# Fitting a minibinder to a winged helix DNA-binding domain-containing protein

The chemical problem at this site was that greasy and charged side chains lay close together. Leucines, a phenylalanine and a tryptophan offered surface to bury, but arginines and aspartates sat among them, and covering a charge without a partner usually costs energy. The target was a winged helix DNA-binding domain-containing protein from Actinomycetes, and the binder was a 90-residue helical miniprotein.

Target sequence: MAEKPRKGPGEEEGRAGSETWAAKPADLAGMGASAASEVDIDPVIHAQARLRIMATLAAVPVGDELHFPRLRELLDMTAGNLSTHLSKLEGAGYVQQNKTYAGRSPATFLALTPEGRVAFERYVRNLRSLLDA

Starting binder: QKLSPEEKKKLAFFKFLALFEIEEINKKPAKGMKNGKEARKKIEKKVKEFEKAFNSGDLEKALEKVLESGSYSEDFLSFAKKFLKFLKKQ

All structures and outcomes here were computed predictions for the interface, not measurements. Each variant was built on the running best and compared with it.

## Helix 1 and the target's Trp21 and Leu127

The first mutation, A18V, enlarged a helix 1 alanine that rested against the target's Trp21 and Leu127. When introduced into this binder, it was predicted to impair binding severely. Valine kept both neighbors and reached target Leu51, but the pose shifted, and the binder's Leu11 and Leu17 lost target Leu131 and Trp21, respectively. Despite some new contacts elsewhere, the branched side chain probably needed more room than the site offered.

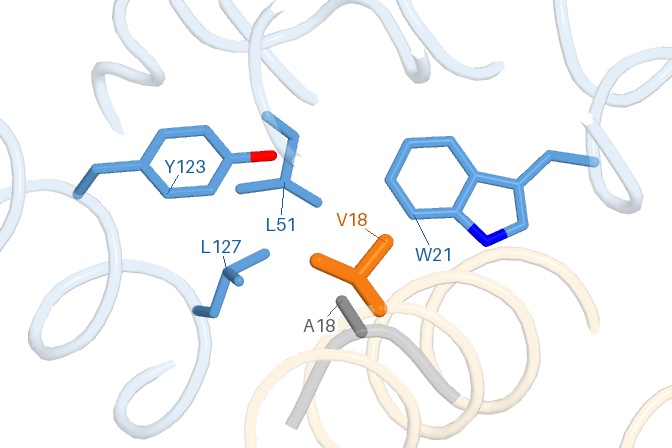
A18V beside target Trp21, Leu51, Tyr123 and Leu127, with the old side chain gray, the new one orange and target residues blue. Throughout, dashed lines are the polar contacts of just the one model drawn; some don't hold up in repeat predictions, and the text doesn't count them.

L19Q put an amide in place of a leucine lying across the target's Leu127 and Arg128. With L19Q in place, the modelled binder appeared to fall far short of the running best. No reliable bound arrangement emerged, so I can only infer that glutamine was too polar for a surface made of leucine and arginine's hydrocarbon stem.

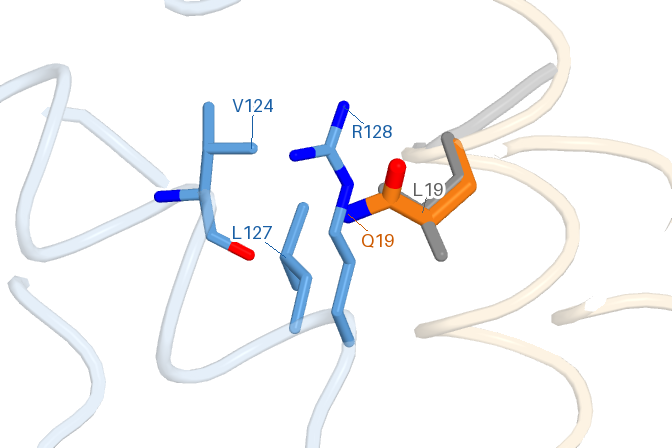
L19Q laid onto the earlier design's pose, with target Val124, Leu127 and Arg128.

E21A trimmed a glutamate that hydrogen-bonded to the target's Trp21 and Gln48 and formed a salt bridge with its Arg52. This variant probably bound much worse, going by the prediction. The binder could no longer be placed with confidence, plausibly because a methyl group could supply none of those polar interactions.

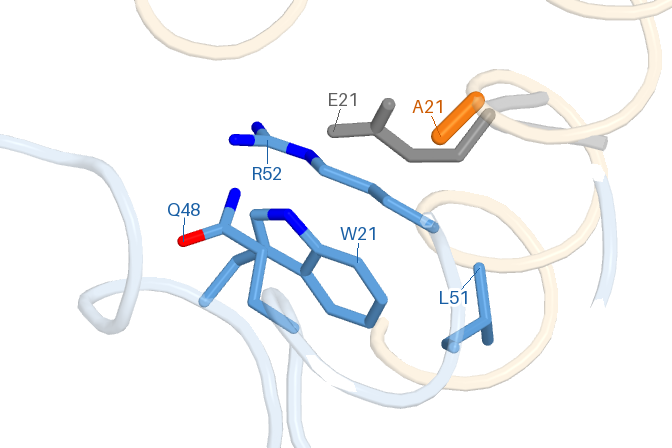
E21A superimposed on the earlier design's pose, near target Trp21, Gln48, Leu51 and Arg52.

## The N-terminal loop and helix 4

Q1S and D75E came together. The binder's Gln1 had only grazed target Ser34 and Glu38, while its Asp75, on helix 4, formed a salt bridge with target Arg128. In silico, the pair was expected to raise affinity, and it became the running best. Ser1 made no lasting contact, and Glu75 still leaned on the arginine but without the salt bridge. These contacts did not explain the gain, and neither mutation was tested alone.

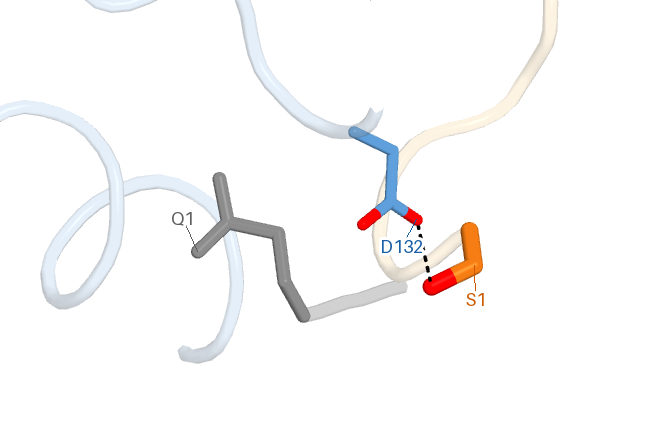
Q1S with target Asp132, the old binder laid onto the new pose.

## The nonpolar face of helix 1

L11A shortened a leucine nestled among the target's Leu28, Val39 and Leu131. Once introduced, it was predicted to weaken binding greatly. The variant found no dependable pose, which suggested that this hydrophobic patch needed more bulk than alanine could provide.

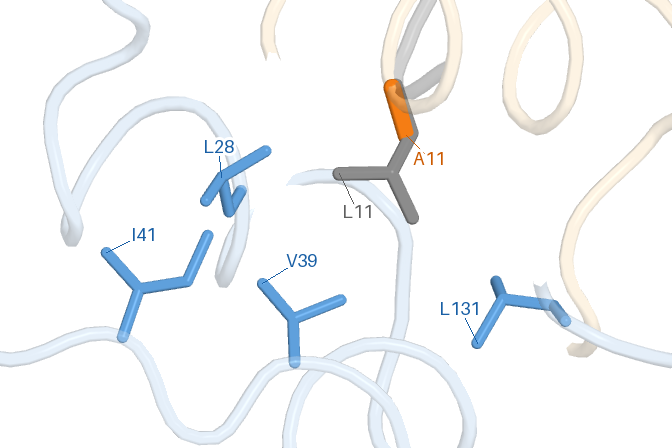
L11A overlaid on the earlier design's pose, among target Leu28, Val39, Ile41 and Leu131.

A18N placed a polar side chain where alanine met target Trp21 and Leu127. With it, the binder appeared to underperform the running best in the model. Asparagine touched target Leu51 and Leu127 but not Trp21, which also lost contact with binder Leu17. As with valine, a larger residue seemed to disturb the fit around the tryptophan.

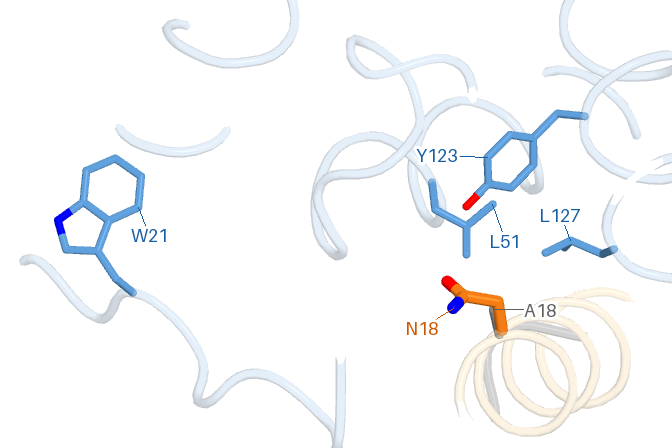
A18N next to target Trp21, Leu51, Tyr123 and Leu127.

## Helix 2 and the loop before it

R40D reversed the charge of a helix 2 arginine that pressed against the target's Arg52, positive against positive. The computed result was that this variant probably bound worse. Aspartate ended up near the target's Asp76, so the mutation likely exchanged one repulsion for another while giving up the packing against the arginine.

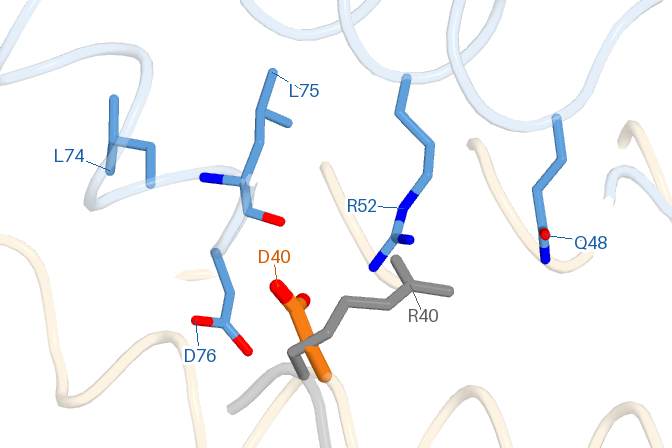
R40D with target Gln48, Arg52, Leu74, Leu75 and Asp76.

K28L replaced a loop lysine that only brushed target Thr56. In silico, it was expected to lower affinity sharply. Leucine made marginal contact with target Leu74, and binder Leu17 slipped off target Trp21, but such small changes did not account for so large a drop.

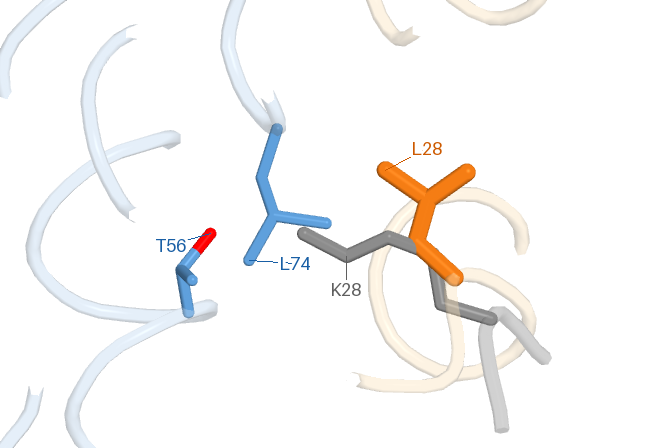
K28L near target Thr56 and Leu74.

R40M put an uncharged, flexible side chain in place of the arginine beside target Arg52. When introduced into this binder, it improved predicted binding and was carried forward. Methionine lay against the target's Arg52, Leu75 and Asp76, and the binder's Glu21 and Glu44 both gained salt bridges to that arginine. Between opposite target charges, a neutral residue probably avoided the repulsion that arginine and aspartate each met. The Glu21 bridge, present at the start, had also reappeared in losing variants, so it was unlikely to be the whole reason.

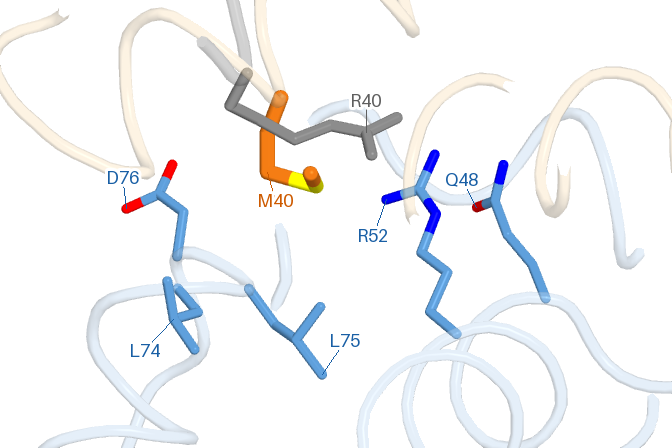
R40M amid target Gln48, Arg52, Leu74, Leu75 and Asp76.

## Helix 1 from the target's Arg52 to its Asn126

E21V substituted a branched hydrocarbon for the glutamate, which now engaged target Gln48 and Arg52. With E21V in place, the modelled binder appeared to trail the running best badly. It had no convincing docked position, presumably because valine could neither accept the hydrogen bond nor balance the charge.

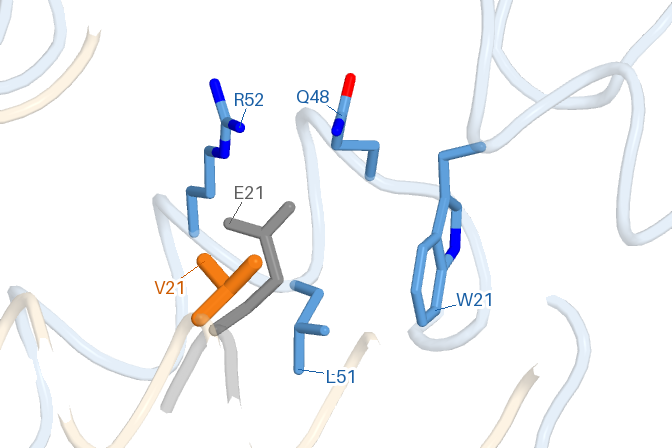
E21V laid onto the earlier design's pose, beside target Trp21, Gln48, Leu51 and Arg52.

E21L offered the same target residues, Gln48 and Arg52, a side chain closer to glutamate in size. By prediction, this variant probably bound far worse. Its placement was also uncertain. Alanine, valine and leucine had all fared alike, which pointed to the carboxylate, more than bulk, as what mattered here.

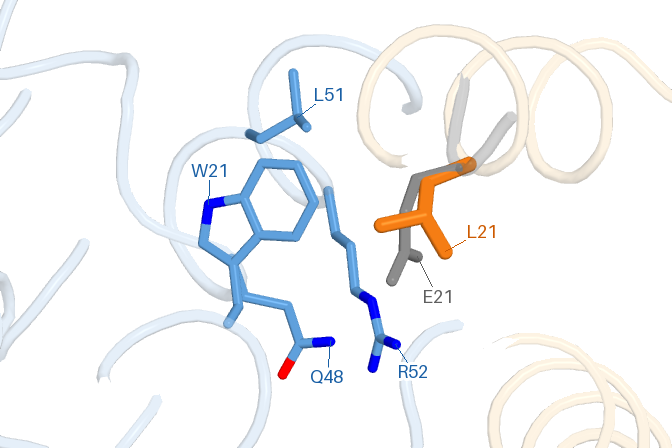
E21L superimposed on the earlier design's pose, with target Trp21, Gln48, Leu51 and Arg52.

A18N was then combined with N26I. The binder's Ala18 had contacted target Trp21 and Leu127, and its Asn26 had skimmed target Ala55 and Ala59. In silico, the pair was expected to reduce affinity substantially. Asn18 kept alanine's partners, reached target Leu51 and hydrogen-bonded to target Tyr123, while Ile26 hardly met target Ala55. Crowding at position 18 would fit the earlier variants, although N26I could have shared the blame. A new hydrogen bond was no guarantee of a better design.

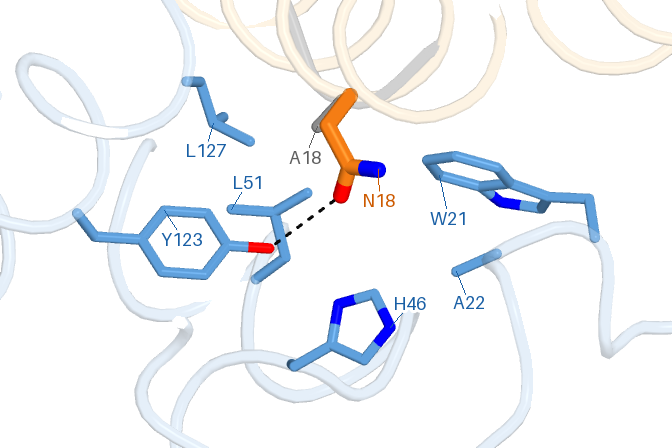
A18N in the double variant, with target Trp21, Ala22, His46, Leu51, Tyr123 and Leu127.

K15A cut back a lysine that rested on target Leu127 and hydrogen-bonded to the backbone of target Asn126. Introduced into this binder, it was predicted to improve binding, and the variant became the running best. Alanine kept the leucine contact without the hydrogen bond. The binder's Ala12 and Phe79 gained target Leu131 and its Met33 gained target Leu74, though its Ala18 and Phe79 left target Leu127 and Leu130, respectively. Removing a long, charged side chain may have let the binder settle more comfortably on these leucines.

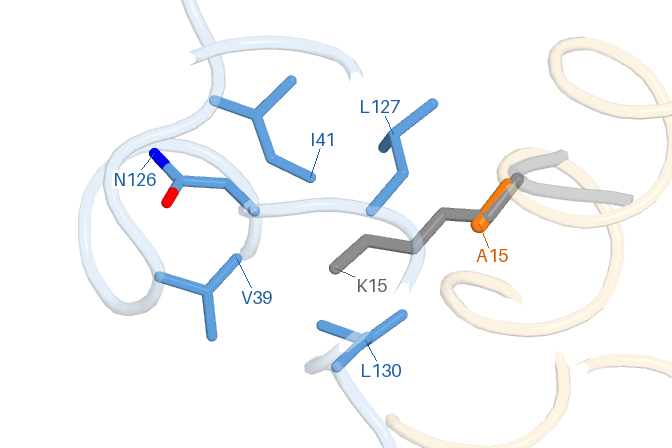
K15A among target Val39, Ile41, Asn126, Leu127 and Leu130.

## Helix 2 and the loop near the target's Leu74

E51I changed a helix 2 glutamate that was only just within reach of target Ala22. With E51I in place, the binder appeared to match the running best in the model, and the mutation was not kept. Isoleucine merely grazed target Trp21, and binder Met33 lost target Leu74. The position was probably too peripheral to bury much surface.

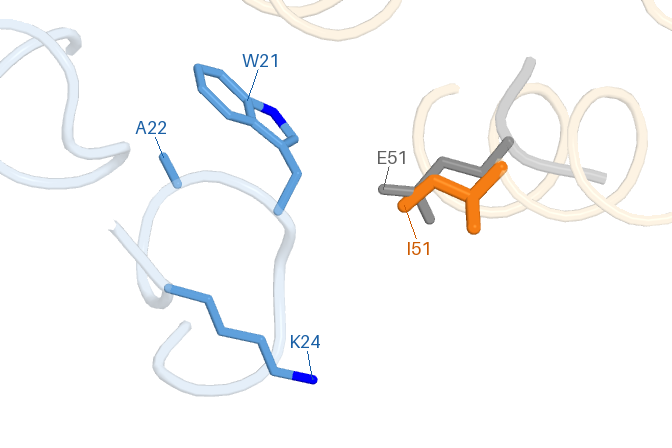
E51I near target Trp21, Ala22 and Lys24.

K37W installed a large aromatic ring where a helix 2 lysine lay against target Asp76. The variant probably bound about equally, according to the prediction, and was set aside. Tryptophan retained that contact, and its backbone hydrogen-bonded to the backbone of target Glu73. This acidic neighborhood likely offered the ring little to gain.

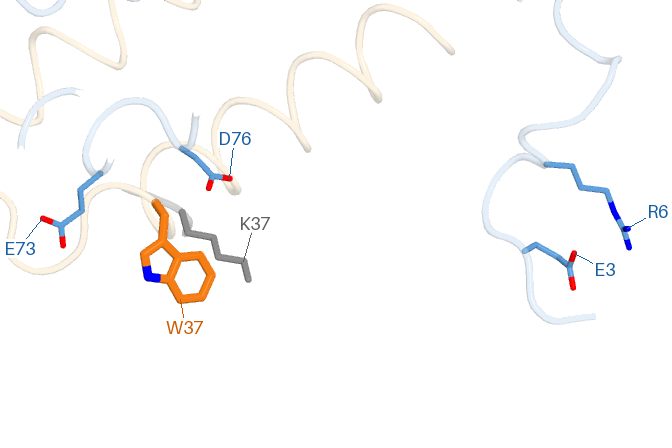
K37W with target Glu3, Arg6, Glu73 and Asp76.

A30T enlarged a loop alanine whose backbone hydrogen-bonded to target Arg70. In silico, it was not expected to alter affinity appreciably, so alanine stayed. Threonine preserved the bond, as a main-chain interaction would allow, and added a contact with target Leu74 that apparently counted for little.

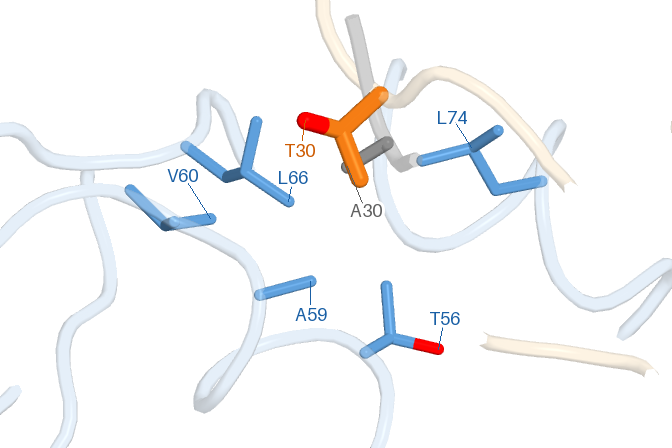
A30T beside target Thr56, Ala59, Val60, Leu66 and Leu74.

M33L altered a methionine in the same loop that sat against target Leu74. When introduced, it had essentially no effect on predicted binding and was not adopted. Leucine gave up that contact and only brushed target Arg70, while the binder's Lys10 and Leu11 picked up target Leu28 and Ala36, respectively. Either the changes offset each other or the methionine contact was minor.

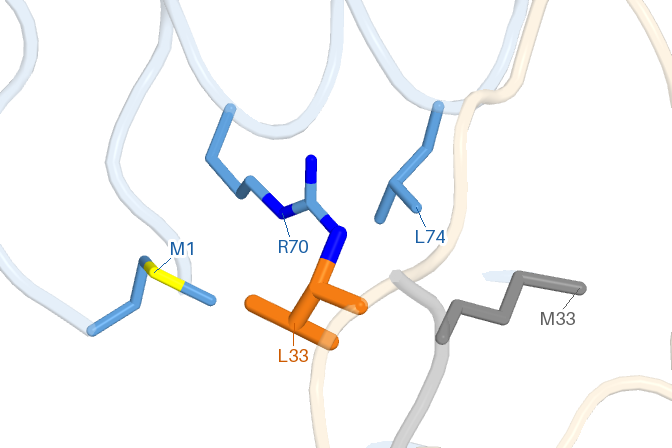
M33L near target Met1, Arg70 and Leu74.

## The target's Phe120 patch and Glu38 edge

I22Y put an aromatic residue where a helix 1 isoleucine contacted target Leu51 and Phe120. With I22Y in place, the modelled binder appeared level with the running best, which stood. Tyrosine kept target Phe120 and traded Leu51 for Ala55 and Val124, suggesting that this patch could be covered in more than one way.

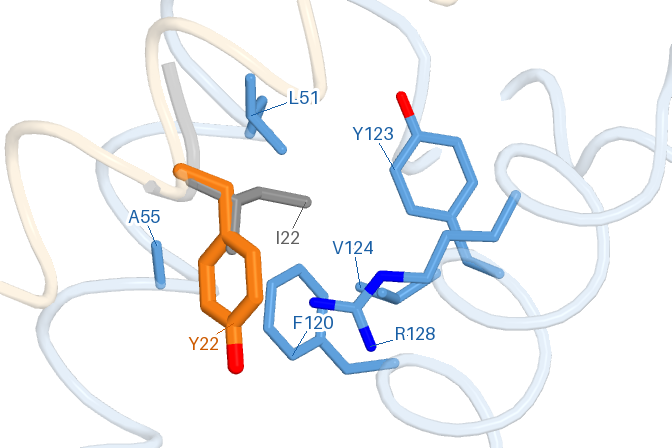
I22Y among target Leu51, Ala55, Phe120, Tyr123, Val124 and Arg128.

L3K added a charge to the N-terminal loop, where the leucine by now had no consistent target partner. The prediction was that this variant probably bound about as well, and it was not retained. Lysine touched target Ala35 and formed a salt bridge with target Glu38. An ion pair on a likely exposed, mobile end may have barely repaid the cost of holding it still.

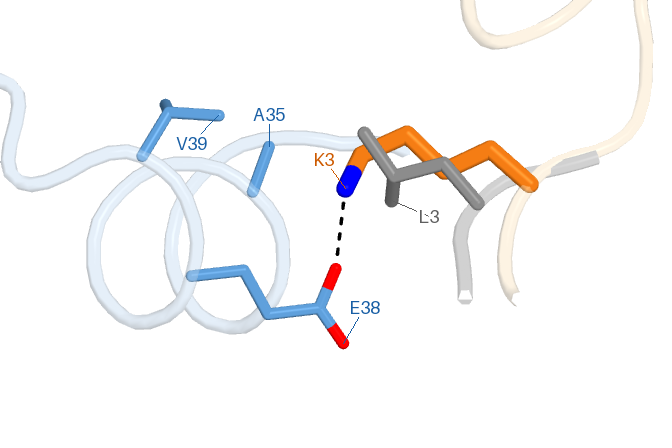
L3K beside target Ala35, Glu38 and Val39.

## The interface as a whole

The overall best design carried Q1S, K15A, R40M and D75E. It was predicted to bind far better than the start, with a confidently modelled interface.

Final binder: SKLSPEEKKKLAFFAFLALFEIEEINKKPAKGMKNGKEAMKKIEKKVKEFEKAFNSGDLEKALEKVLESGSYSEEFLSFAKKFLKFLKKQ

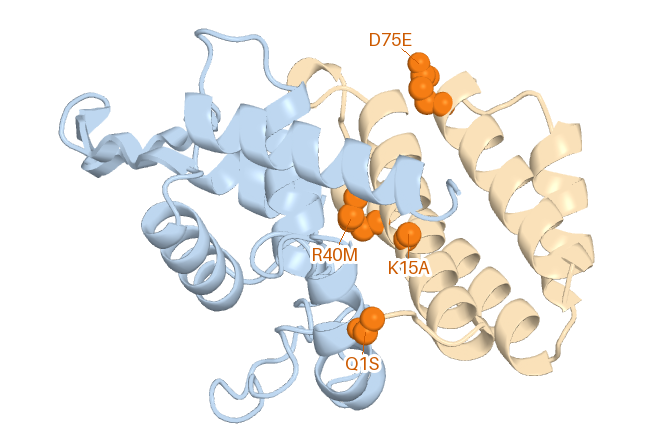
The final complex, with the target pale blue, the binder pale orange and side chains that differ from the start as orange spheres.

The predictions favored an interface carried by helix 1, with substantial hydrophobic side chains at binder positions 11 and 19, a small alanine at 18 against target Trp21, and glutamate at 21 to meet target Gln48 and Arg52. Alanine was preferred to lysine at 15, while position 22 accepted isoleucine or tyrosine. On helix 2, neutral methionine suited position 40, between target Arg52 and Asp76. Helix 4 covered target Arg128 and Leu131, although its phenylalanines were never varied.

The predictions argued against enlarging binder Ala18, shrinking Leu11, making Leu19 polar, making Glu21 nonpolar or placing either charge at 40. They also favored lysine over leucine at 28, for reasons the contacts left unclear. Extra contacts around the rim, from binder positions 3, 30 and 37, brought no clear gain in predicted affinity.